A site that mixes hydrophobic and charged side chains poses an awkward problem: a binder has to cover the greasy parts without stranding polar groups away from water. Here the target is a signal-transduction protein from Caldiarchaeum subterraneum, its site spans helices, strands and loops, and the binder is a 118-residue nanobody. All the structures and outcomes below are computed predictions, and none has been measured.

Target sequence: MYYVGLLGVKVSEIMSRRVVTAKGDEKLSDIAEKMIQSKVSSVVVVSDGKVAGIVTEKDFVKFFALRVDYDSKISDYMTREVIVVREDASLNEAKNIMVSNNIRHLPVVDRNNNLVGMITVRDIVESVETLV

Starting nanobody: EVQLQESGGGLVQAGGSLRLSCAASGSTFSTKSMGWYRQAPGKQREVVAVIIPSGKAHYVDSVKGRFTISRDNAKNTVYLQMNSLKPEDTAVYYCNVFKFYGEGPGEWGKGTLVTVSS

Structure prediction before any mutation:
Amino acid sequence: MYYVGLLGVKVSEIMSRRVVTAKGDEKLSDIAEKMIQSKVSSVVVVSDGKVAGIVTEKDFVKFFALRVDYDSKISDYMTREVIVVREDASLNEAKNIMVSNNIRHLPVVDRNNNLVGMITVRDIVESVETLV
Amino acid sequence: EVQLQESGGGLVQAGGSLRLSCAASGSTFSTKSMGWYRQAPGKQREVVAVIIPSGKAHYVDSVKGRFTISRDNAKNTVYLQMNSLKPEDTAVYYCNVFKFYGEGPGEWGKGTLVTVSS
């Protein structure tokens, strides 16, 4: 029963539907403040409704260590090769994507590639622990 | 997959200069941030300089003002000009893609040895 439940779980069933977003011209300092106020560990950068990039709280450790100017535009530093997952994908598929690409945050898209959610390693771990 | 070939290392006296080169094949540097890293004996590999696609450069404090990272996108080549070298700069130097998001690169070249004598 528990293993069947895990295999049948879709990303859309556990993802966060409120995704914190930013535009490419926003400053790193404003994005950090947004992350604090929204209590999120990642922000998806959008352009014309589509995923253009992602930035995480761990990225800010690197920005700090490299003395990146806090007034810099996020578009200059964000990851542009954003790996996403479909909302109808299985939880196991999302896990495999994260492991294979060594990433912890996946923007979730619909069939038209519109941003519809966010799923994290923590979301997956918490769902597995619930099913045990 | 990016294949990387570092060159330009050698033995130099303290206060001297070296210029390292990193040629890439099988991929383009133009859209990627690139880094120079170093690994001293018994220590972990660490980034020392980063250049983003726009050409803006960033440095760790220990090399700032002495090292200059640059890129030539036409040749898919990244450079590290190292001036005022200190014995503490002795290490094997590597280049690779630098990612702000996620963990660092998984594959490394052979590197180029820089030895700075006192």

Numbering runs sequentially along each chain, with no antibody scheme. At the start, the binder's CDR2 uses Val50, Ile52 and His58 to cover target Leu66, Val68 and Tyr77. In CDR3, Phe98 and Phe100 lie against the target helix carrying Lys62, Phe63 and Leu66, while Tyr101 reaches target Thr56 and Asp59. Framework Asp61 adds a salt bridge to target Arg67. Each candidate is built on the best design so far.

The first candidate changes CDR3 Phe100 to Ile, and versus the starting design it is predicted to bind far more weakly. The phenyl ring rests on target Phe63, Leu66 and Tyr77, and the backbone hydrogen bonds to target Lys62. The variant cannot be placed reliably, so one can only infer that the smaller, branched side chain fails to support this arrangement. Phe100 stays.

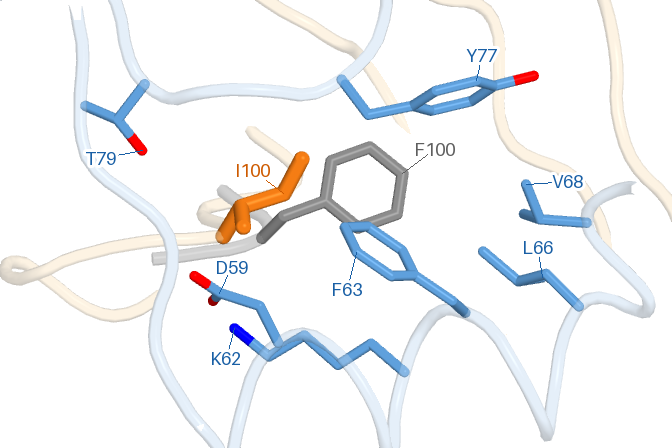
Phe100 to Ile, with the old side chain in gray, the new one in orange, and target residues including Phe63, Leu66 and Tyr77 in blue. Here and below, any dashes link polar atoms that lie close in one sampled model; the text counts only contacts that most of the models share.

With CDR2 Lys56 changed to His, predicted binding worsens. The lysine only grazes target Tyr77, and the variant has no dependable model, so the contacts do not explain the loss. The edit is dropped.

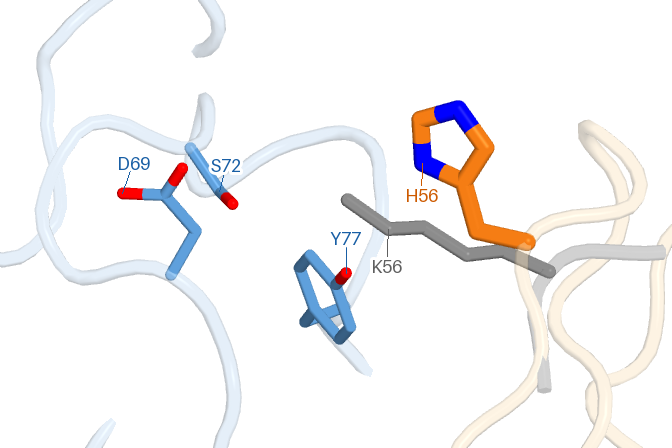
Lys56 to His, with target Asp69, Ser72 and Tyr77.

Applied together, Tyr59 to Phe in CDR2 and Phe100 to His in CDR3 are predicted to be strongly detrimental. Binder Tyr59 merely brushes target Leu66 and Arg67, whereas Phe100 sits on the hydrophobic patch. A more polar imidazole may suit that patch poorly, but with two edits and no trustworthy pose the blame cannot be assigned. Neither is kept.

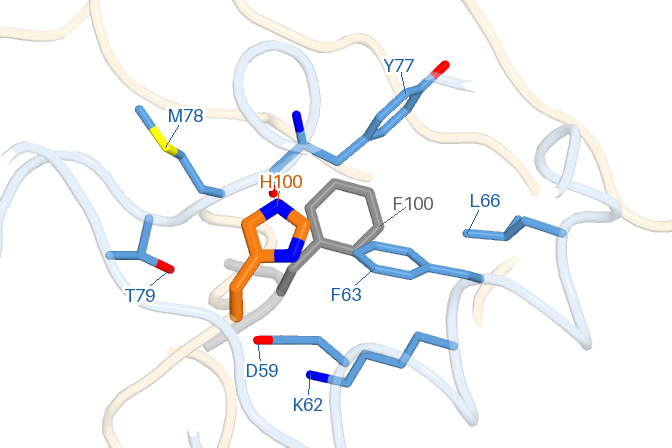
Phe100 to His, with target residues including Lys62, Phe63, Leu66 and Tyr77.

Versus the best design so far, CDR3 Glu103 to Lys is expected to bind worse. The glutamate lies against target Asn102 and hydrogen bonds to it. Lysine reverses the charge and replaces an acceptor with a donor, which could disrupt that contact, though its placement is uncertain. Glu103 remains.

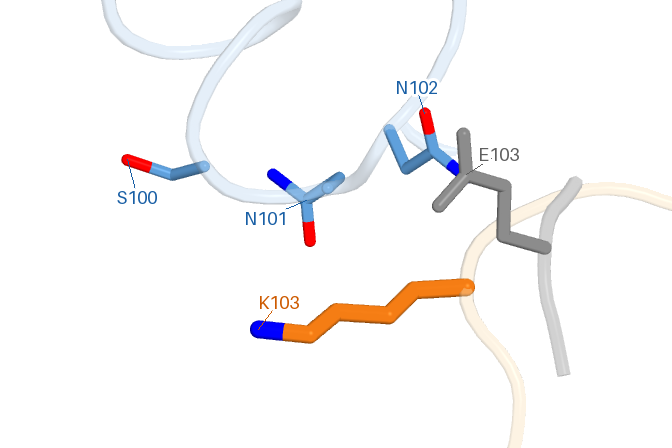
Glu103 to Lys, with target Ser100, Asn101 and Asn102.

The sequence containing Gly106 to Gln, in CDR3, is predicted to bind about as tightly as before. Neither residue makes a lasting contact with the target, so the added amide presumably has nothing to offer. The starting design stands.

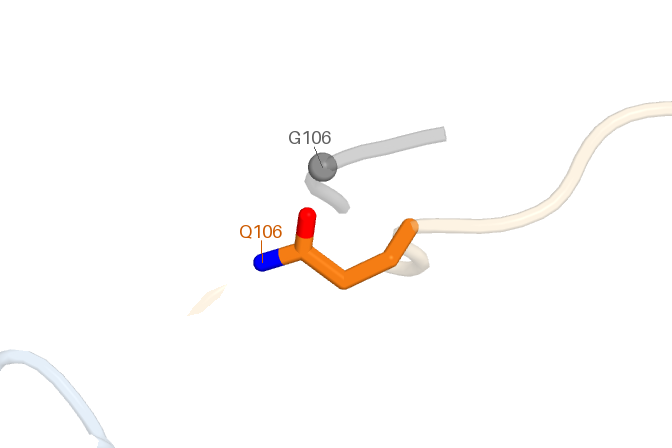
Gly106 to Gln, with no target residue near enough to draw.

Next is CDR2 His58 to Asn, and against the best design so far this variant is predicted to bind tighter. Both residues touch target Leu66, Val68 and Tyr77, and both hydrogen bond to that tyrosine. The compact amide may fit more comfortably, but the contacts themselves do not account for the gain. Asn58 is carried forward.

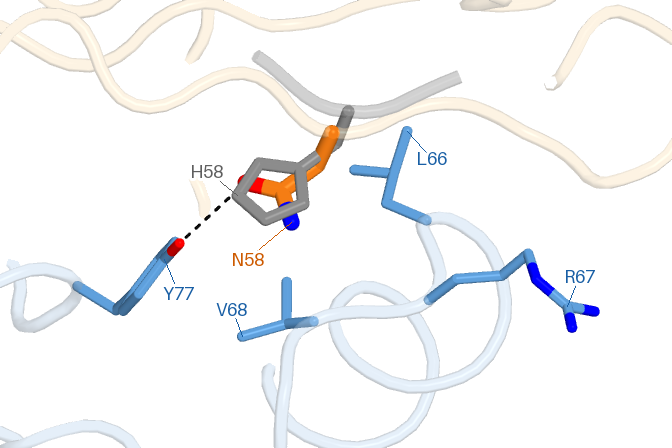
His58 to Asn, with target Leu66, Arg67, Val68 and Tyr77.

With Ile52 to Ser and Tyr59 to Leu, both in CDR2, computed binding worsens sharply. In the best design so far, Ile52 leans on target Asp76 and Tyr77, and Tyr59 shares a backbone hydrogen bond with target Leu66. Serine gives up nonpolar surface and leucine might disturb the backbone pairing, but no reliable complex emerges to support either idea. Both edits are discarded.

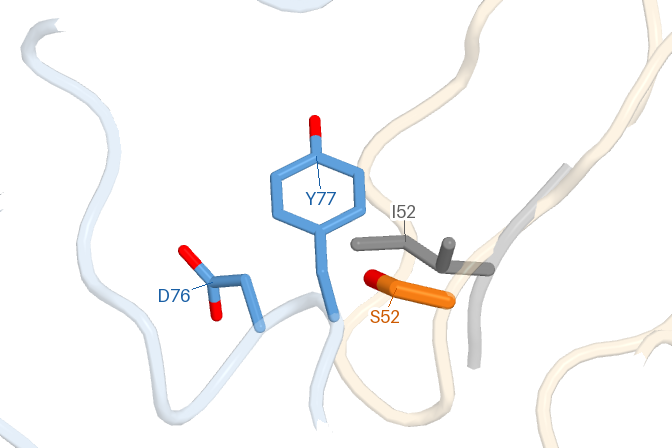
Ile52 to Ser, with target Asp76 and Tyr77.

Applied to the Asn58 binder, Phe100 to Ile is predicted to be strongly beneficial. The binder shifts: where phenylalanine touches target Lys62, Phe63, Leu66 and Tyr77, isoleucine settles against Asp59, Tyr77 and Met78. Binder Ser33 gains a hydrogen bond to the backbone of target Asp76, and framework Val47 and Val60 meet target Lys62 and Leu66, respectively. In exchange, binder Lys56 loses a salt bridge to target Asp76, and binder Asn58 lets go of target Tyr77.

This same edit fares very badly in the starting design, and the two backgrounds differ only at position 58. A reasonable inference is that asparagine permits a seating that histidine does not, so an edit's value can depend on a residue in another loop. Ile100 is carried forward.

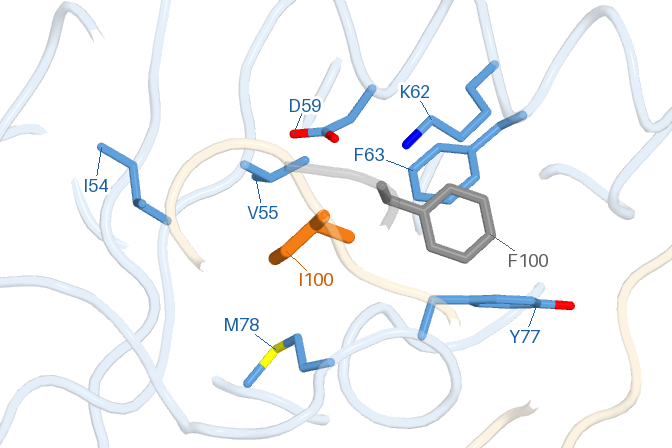
Phe100 to Ile, with target residues including Asp59, Phe63, Tyr77 and Met78.

Versus that design, the candidate combining CDR1 Ser33 to Ala with CDR3 Gly104 to Arg is modelled as binding better. Position 33 trades its hydrogen bond to the target Asp76 backbone for nonpolar contact with target Tyr77. Gly104 only skims target Ile83, Asn101 and Ile103, whereas Arg104 lies along target Glu81 and forms a backbone-to-backbone hydrogen bond with it. It is tempting to assume a salt bridge, but none appears. Either edit could supply the gain, and both are kept.

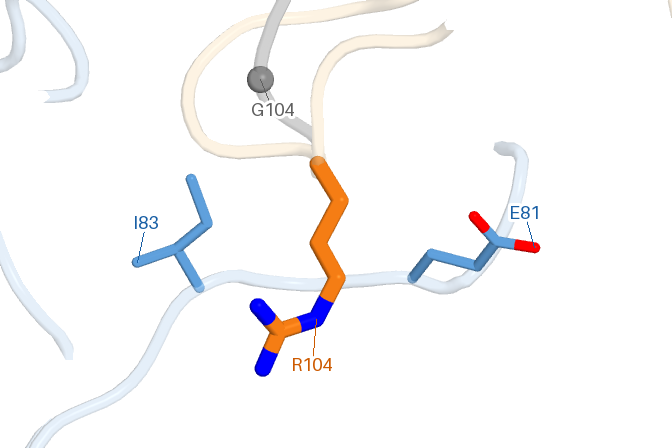
Gly104 to Arg, with the old binder laid onto the new pose beside target Glu81 and Ile83.

The CDR2 Ile52 to Glu variant, set against the best design so far, is predicted to bind much more weakly. Isoleucine rests on target Asp76 and Tyr77. Glutamate keeps the tyrosine contact and finds a salt bridge to target Lys62, but the binder moves. Its Thr31 and Ser54 gain hydrogen bonds to target Glu81 and the Asp76 backbone, while its Val47 leaves target Lys62 and Leu66 and its Val50 leaves target Tyr77. The new polar contacts apparently cannot repay the lost packing, and Ile52 stays.

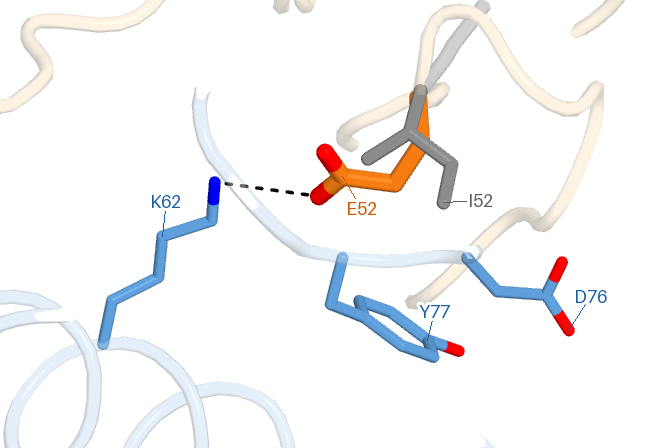
Ile52 to Glu, with the old binder laid onto the new pose beside target Lys62, Asp76 and Tyr77.

With CDR2 Val50 to Tyr, predicted binding worsens greatly. Valine fits against target Leu66 and Tyr77, where a large phenol ring may simply lack room. That remains an inference, since the variant finds no convincing placement. The edit is dropped.

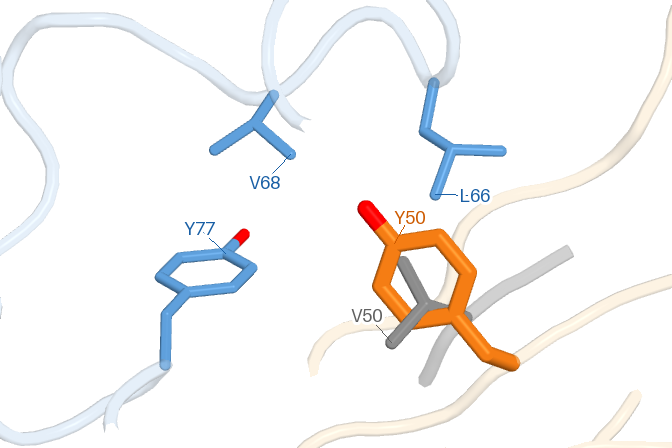
Val50 to Tyr, with target Leu66, Val68 and Tyr77.

Applied to the current binder, Gly106 to Gln is predicted to be roughly neutral. This CDR3 position again has no stable target contact with either residue. Binder Glu103 loses its packing against target Glu81 at no evident cost, and Gly106 is retained.

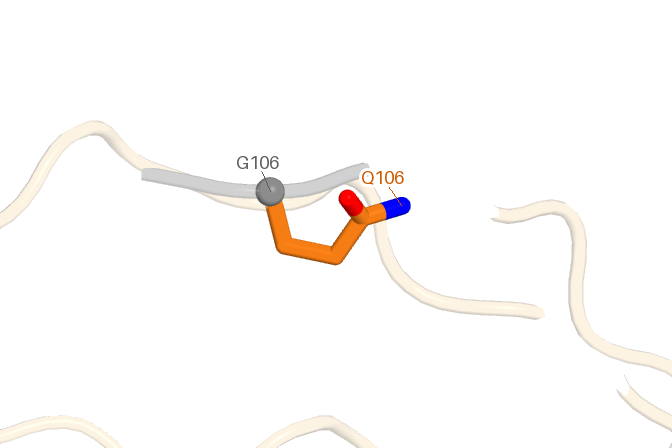
Gly106 to Gln, with no target residue within drawing range.

Versus the best design so far, CDR2 Ile52 to Thr is expected to bind about equally well. Threonine gives up target Asp76 but still touches target Tyr77. Like isoleucine, it is uncharged and branched at the beta carbon, which may be why it is tolerated when glutamate and the serine-containing pair are not. With no gain, Ile52 stays.

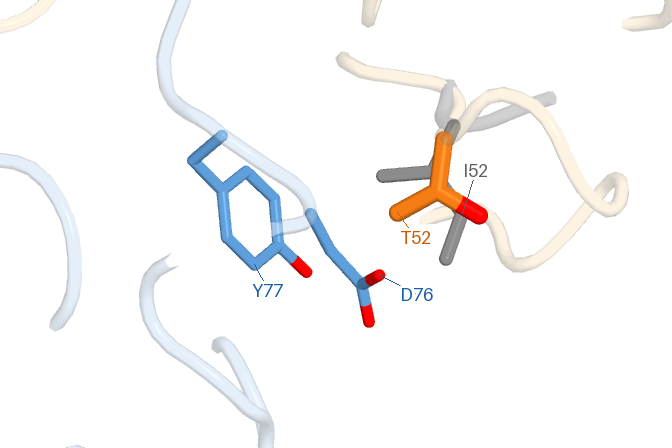
Ile52 to Thr, with target Asp76 and Tyr77.

The sequence containing Phe98 to Asn and Tyr101 to Glu, both in CDR3, is predicted to bind more loosely. Phe98 spreads across target Lys62, Phe63, Leu66 and Tyr77, while asparagine offers just a hydrogen bond to the Tyr77 backbone. Tyr101 touches target Thr56, Ile103 and His105 and hydrogen bonds to target Arg104 and His105. Glutamate instead lies against target Thr56, Lys58 and Asp59, keeping the backbone hydrogen bond to Asp59 but bringing two negative charges together. Lost packing and repulsion could each contribute, and neither edit is kept.

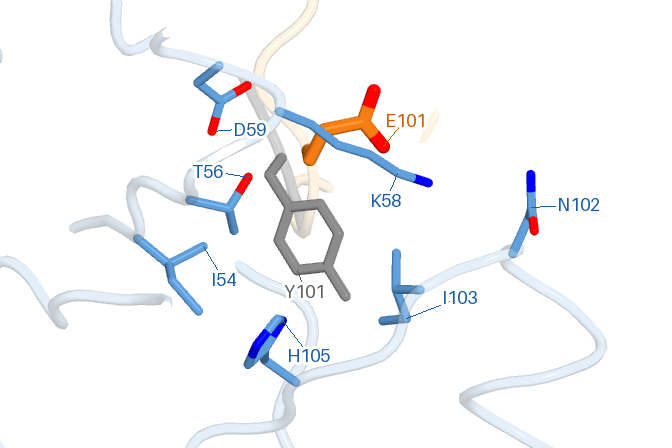
Tyr101 to Glu, with target residues including Thr56, Lys58, Asp59 and His105.

For CDR2 Asn58 to Asp, the prediction against the best design so far is much weaker binding. Asparagine hydrogen bonds to the backbone of target Leu66 and Arg67 and touches Leu66 and Val68. Aspartate keeps target Val68 and bonds to target Tyr77 instead, as the pose shifts and binder Val47 and Phe98 come off target Lys62. Although almost the same shape, aspartate is charged and its side chain cannot donate to a backbone carbonyl, which probably matters here. Asn58 remains.

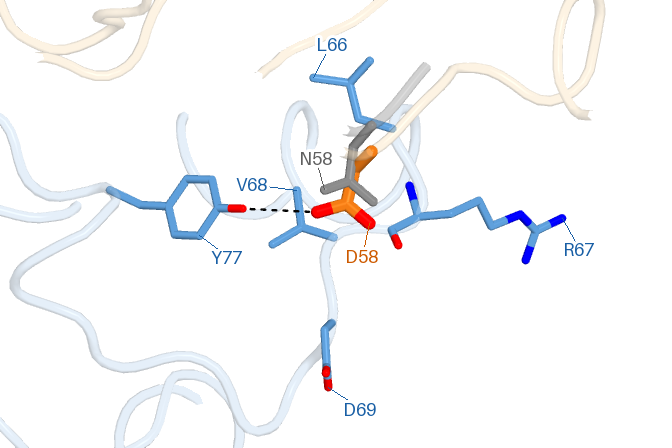
Asn58 to Asp, with target Leu66, Arg67, Val68, Asp69 and Tyr77.

Modelled binding with CDR2 Val50 to Pro worsens by a wide margin. Proline retains target Leu66 but loses target Tyr77. Elsewhere, the backbone bond from binder Tyr59 to target Leu66 disappears, as do the contacts of binder Val47 with target Lys62 and binder Phe98 with target Phe63. Binder Asn58 and Ile100 pick up target Tyr77 and Phe63, evidently without compensating. Proline, which lacks a backbone NH, may distort the strand, and Val50 stays.

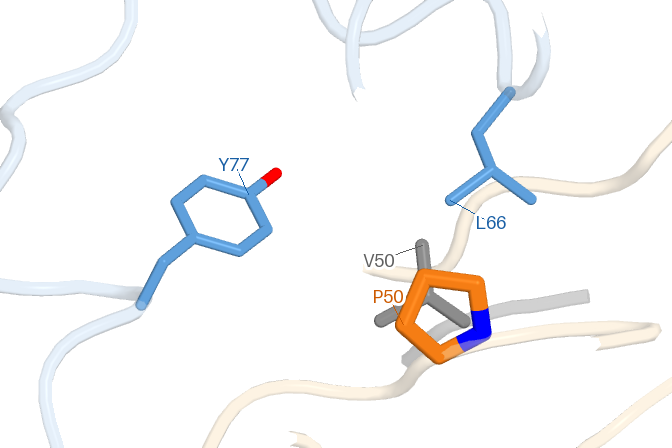
Val50 to Pro, with target Leu66 and Tyr77.

Applied to this binder, CDR3 Tyr101 to Thr is predicted to be about neutral. The tyrosine's contacts with target Ile103, Arg104 and His105 vanish. Threonine, however, keeps the packing against target Thr56 and the backbone bond to target Asp59, and adds hydrogen bonds to both. The exchange seems to be even, so Tyr101 is retained.

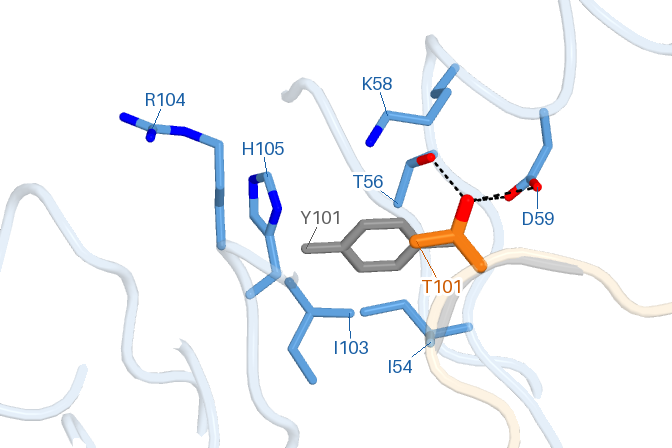
Tyr101 to Thr, with target residues including Thr56, Asp59, Ile103 and His105.

The best design overall carries Ser33 to Ala, His58 to Asn, Phe100 to Ile and Gly104 to Arg. It is predicted to bind far better than the starting nanobody, and its interface is modelled with confidence.

Final sequence: EVQLQESGGGLVQAGGSLRLSCAASGSTFSTKAMGWYRQAPGKQREVVAVIIPSGKANYVDSVKGRFTISRDNAKNTVYLQMNSLKPEDTAVYYCNVFKIYGERPGEWGKGTLVTVSS

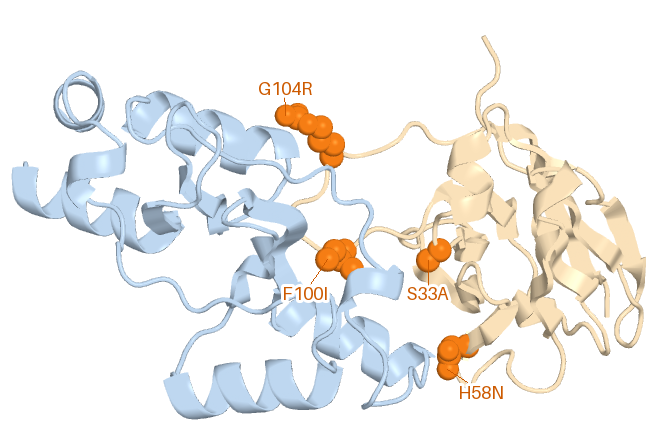
The whole final complex, with the target in pale blue, the binder in pale orange, and side chains that differ from the start as orange spheres.

The predictions favor a binder that covers target Leu66 and Tyr77 with closely fitting nonpolar side chains. Binder Val50 and Phe98 touch both, supported by Ala33 and framework Val47 and Val60. Position 52 does best with an uncharged, branched residue, either Ile or Thr. Position 58 favors Asn, whose neutral amide can bond to the target backbone, and position 100 favors Ile once Asn58 is present.

Around that patch, the favored design relies heavily on backbone hydrogen bonds, joining binder Tyr59, Gly102 and Arg104 to target Leu66, Ile83 and Glu81, respectively. Binder position 101 accepts either Tyr or Thr, both hydroxyl-bearing, beside target Thr56 and Asp59, while Gly and Gln serve equally at 106.

The predictions argue against negative charge at binder positions 52 and 58, Tyr or Pro at 50, and the pairing of Asn98 with Glu101. His56 and Lys103 are also disfavored, though both are tried only in the starting design. On this site, a new salt bridge or hydrogen bond is not expected to help if it comes at the price of the packing around target Lys62, Leu66 and Tyr77.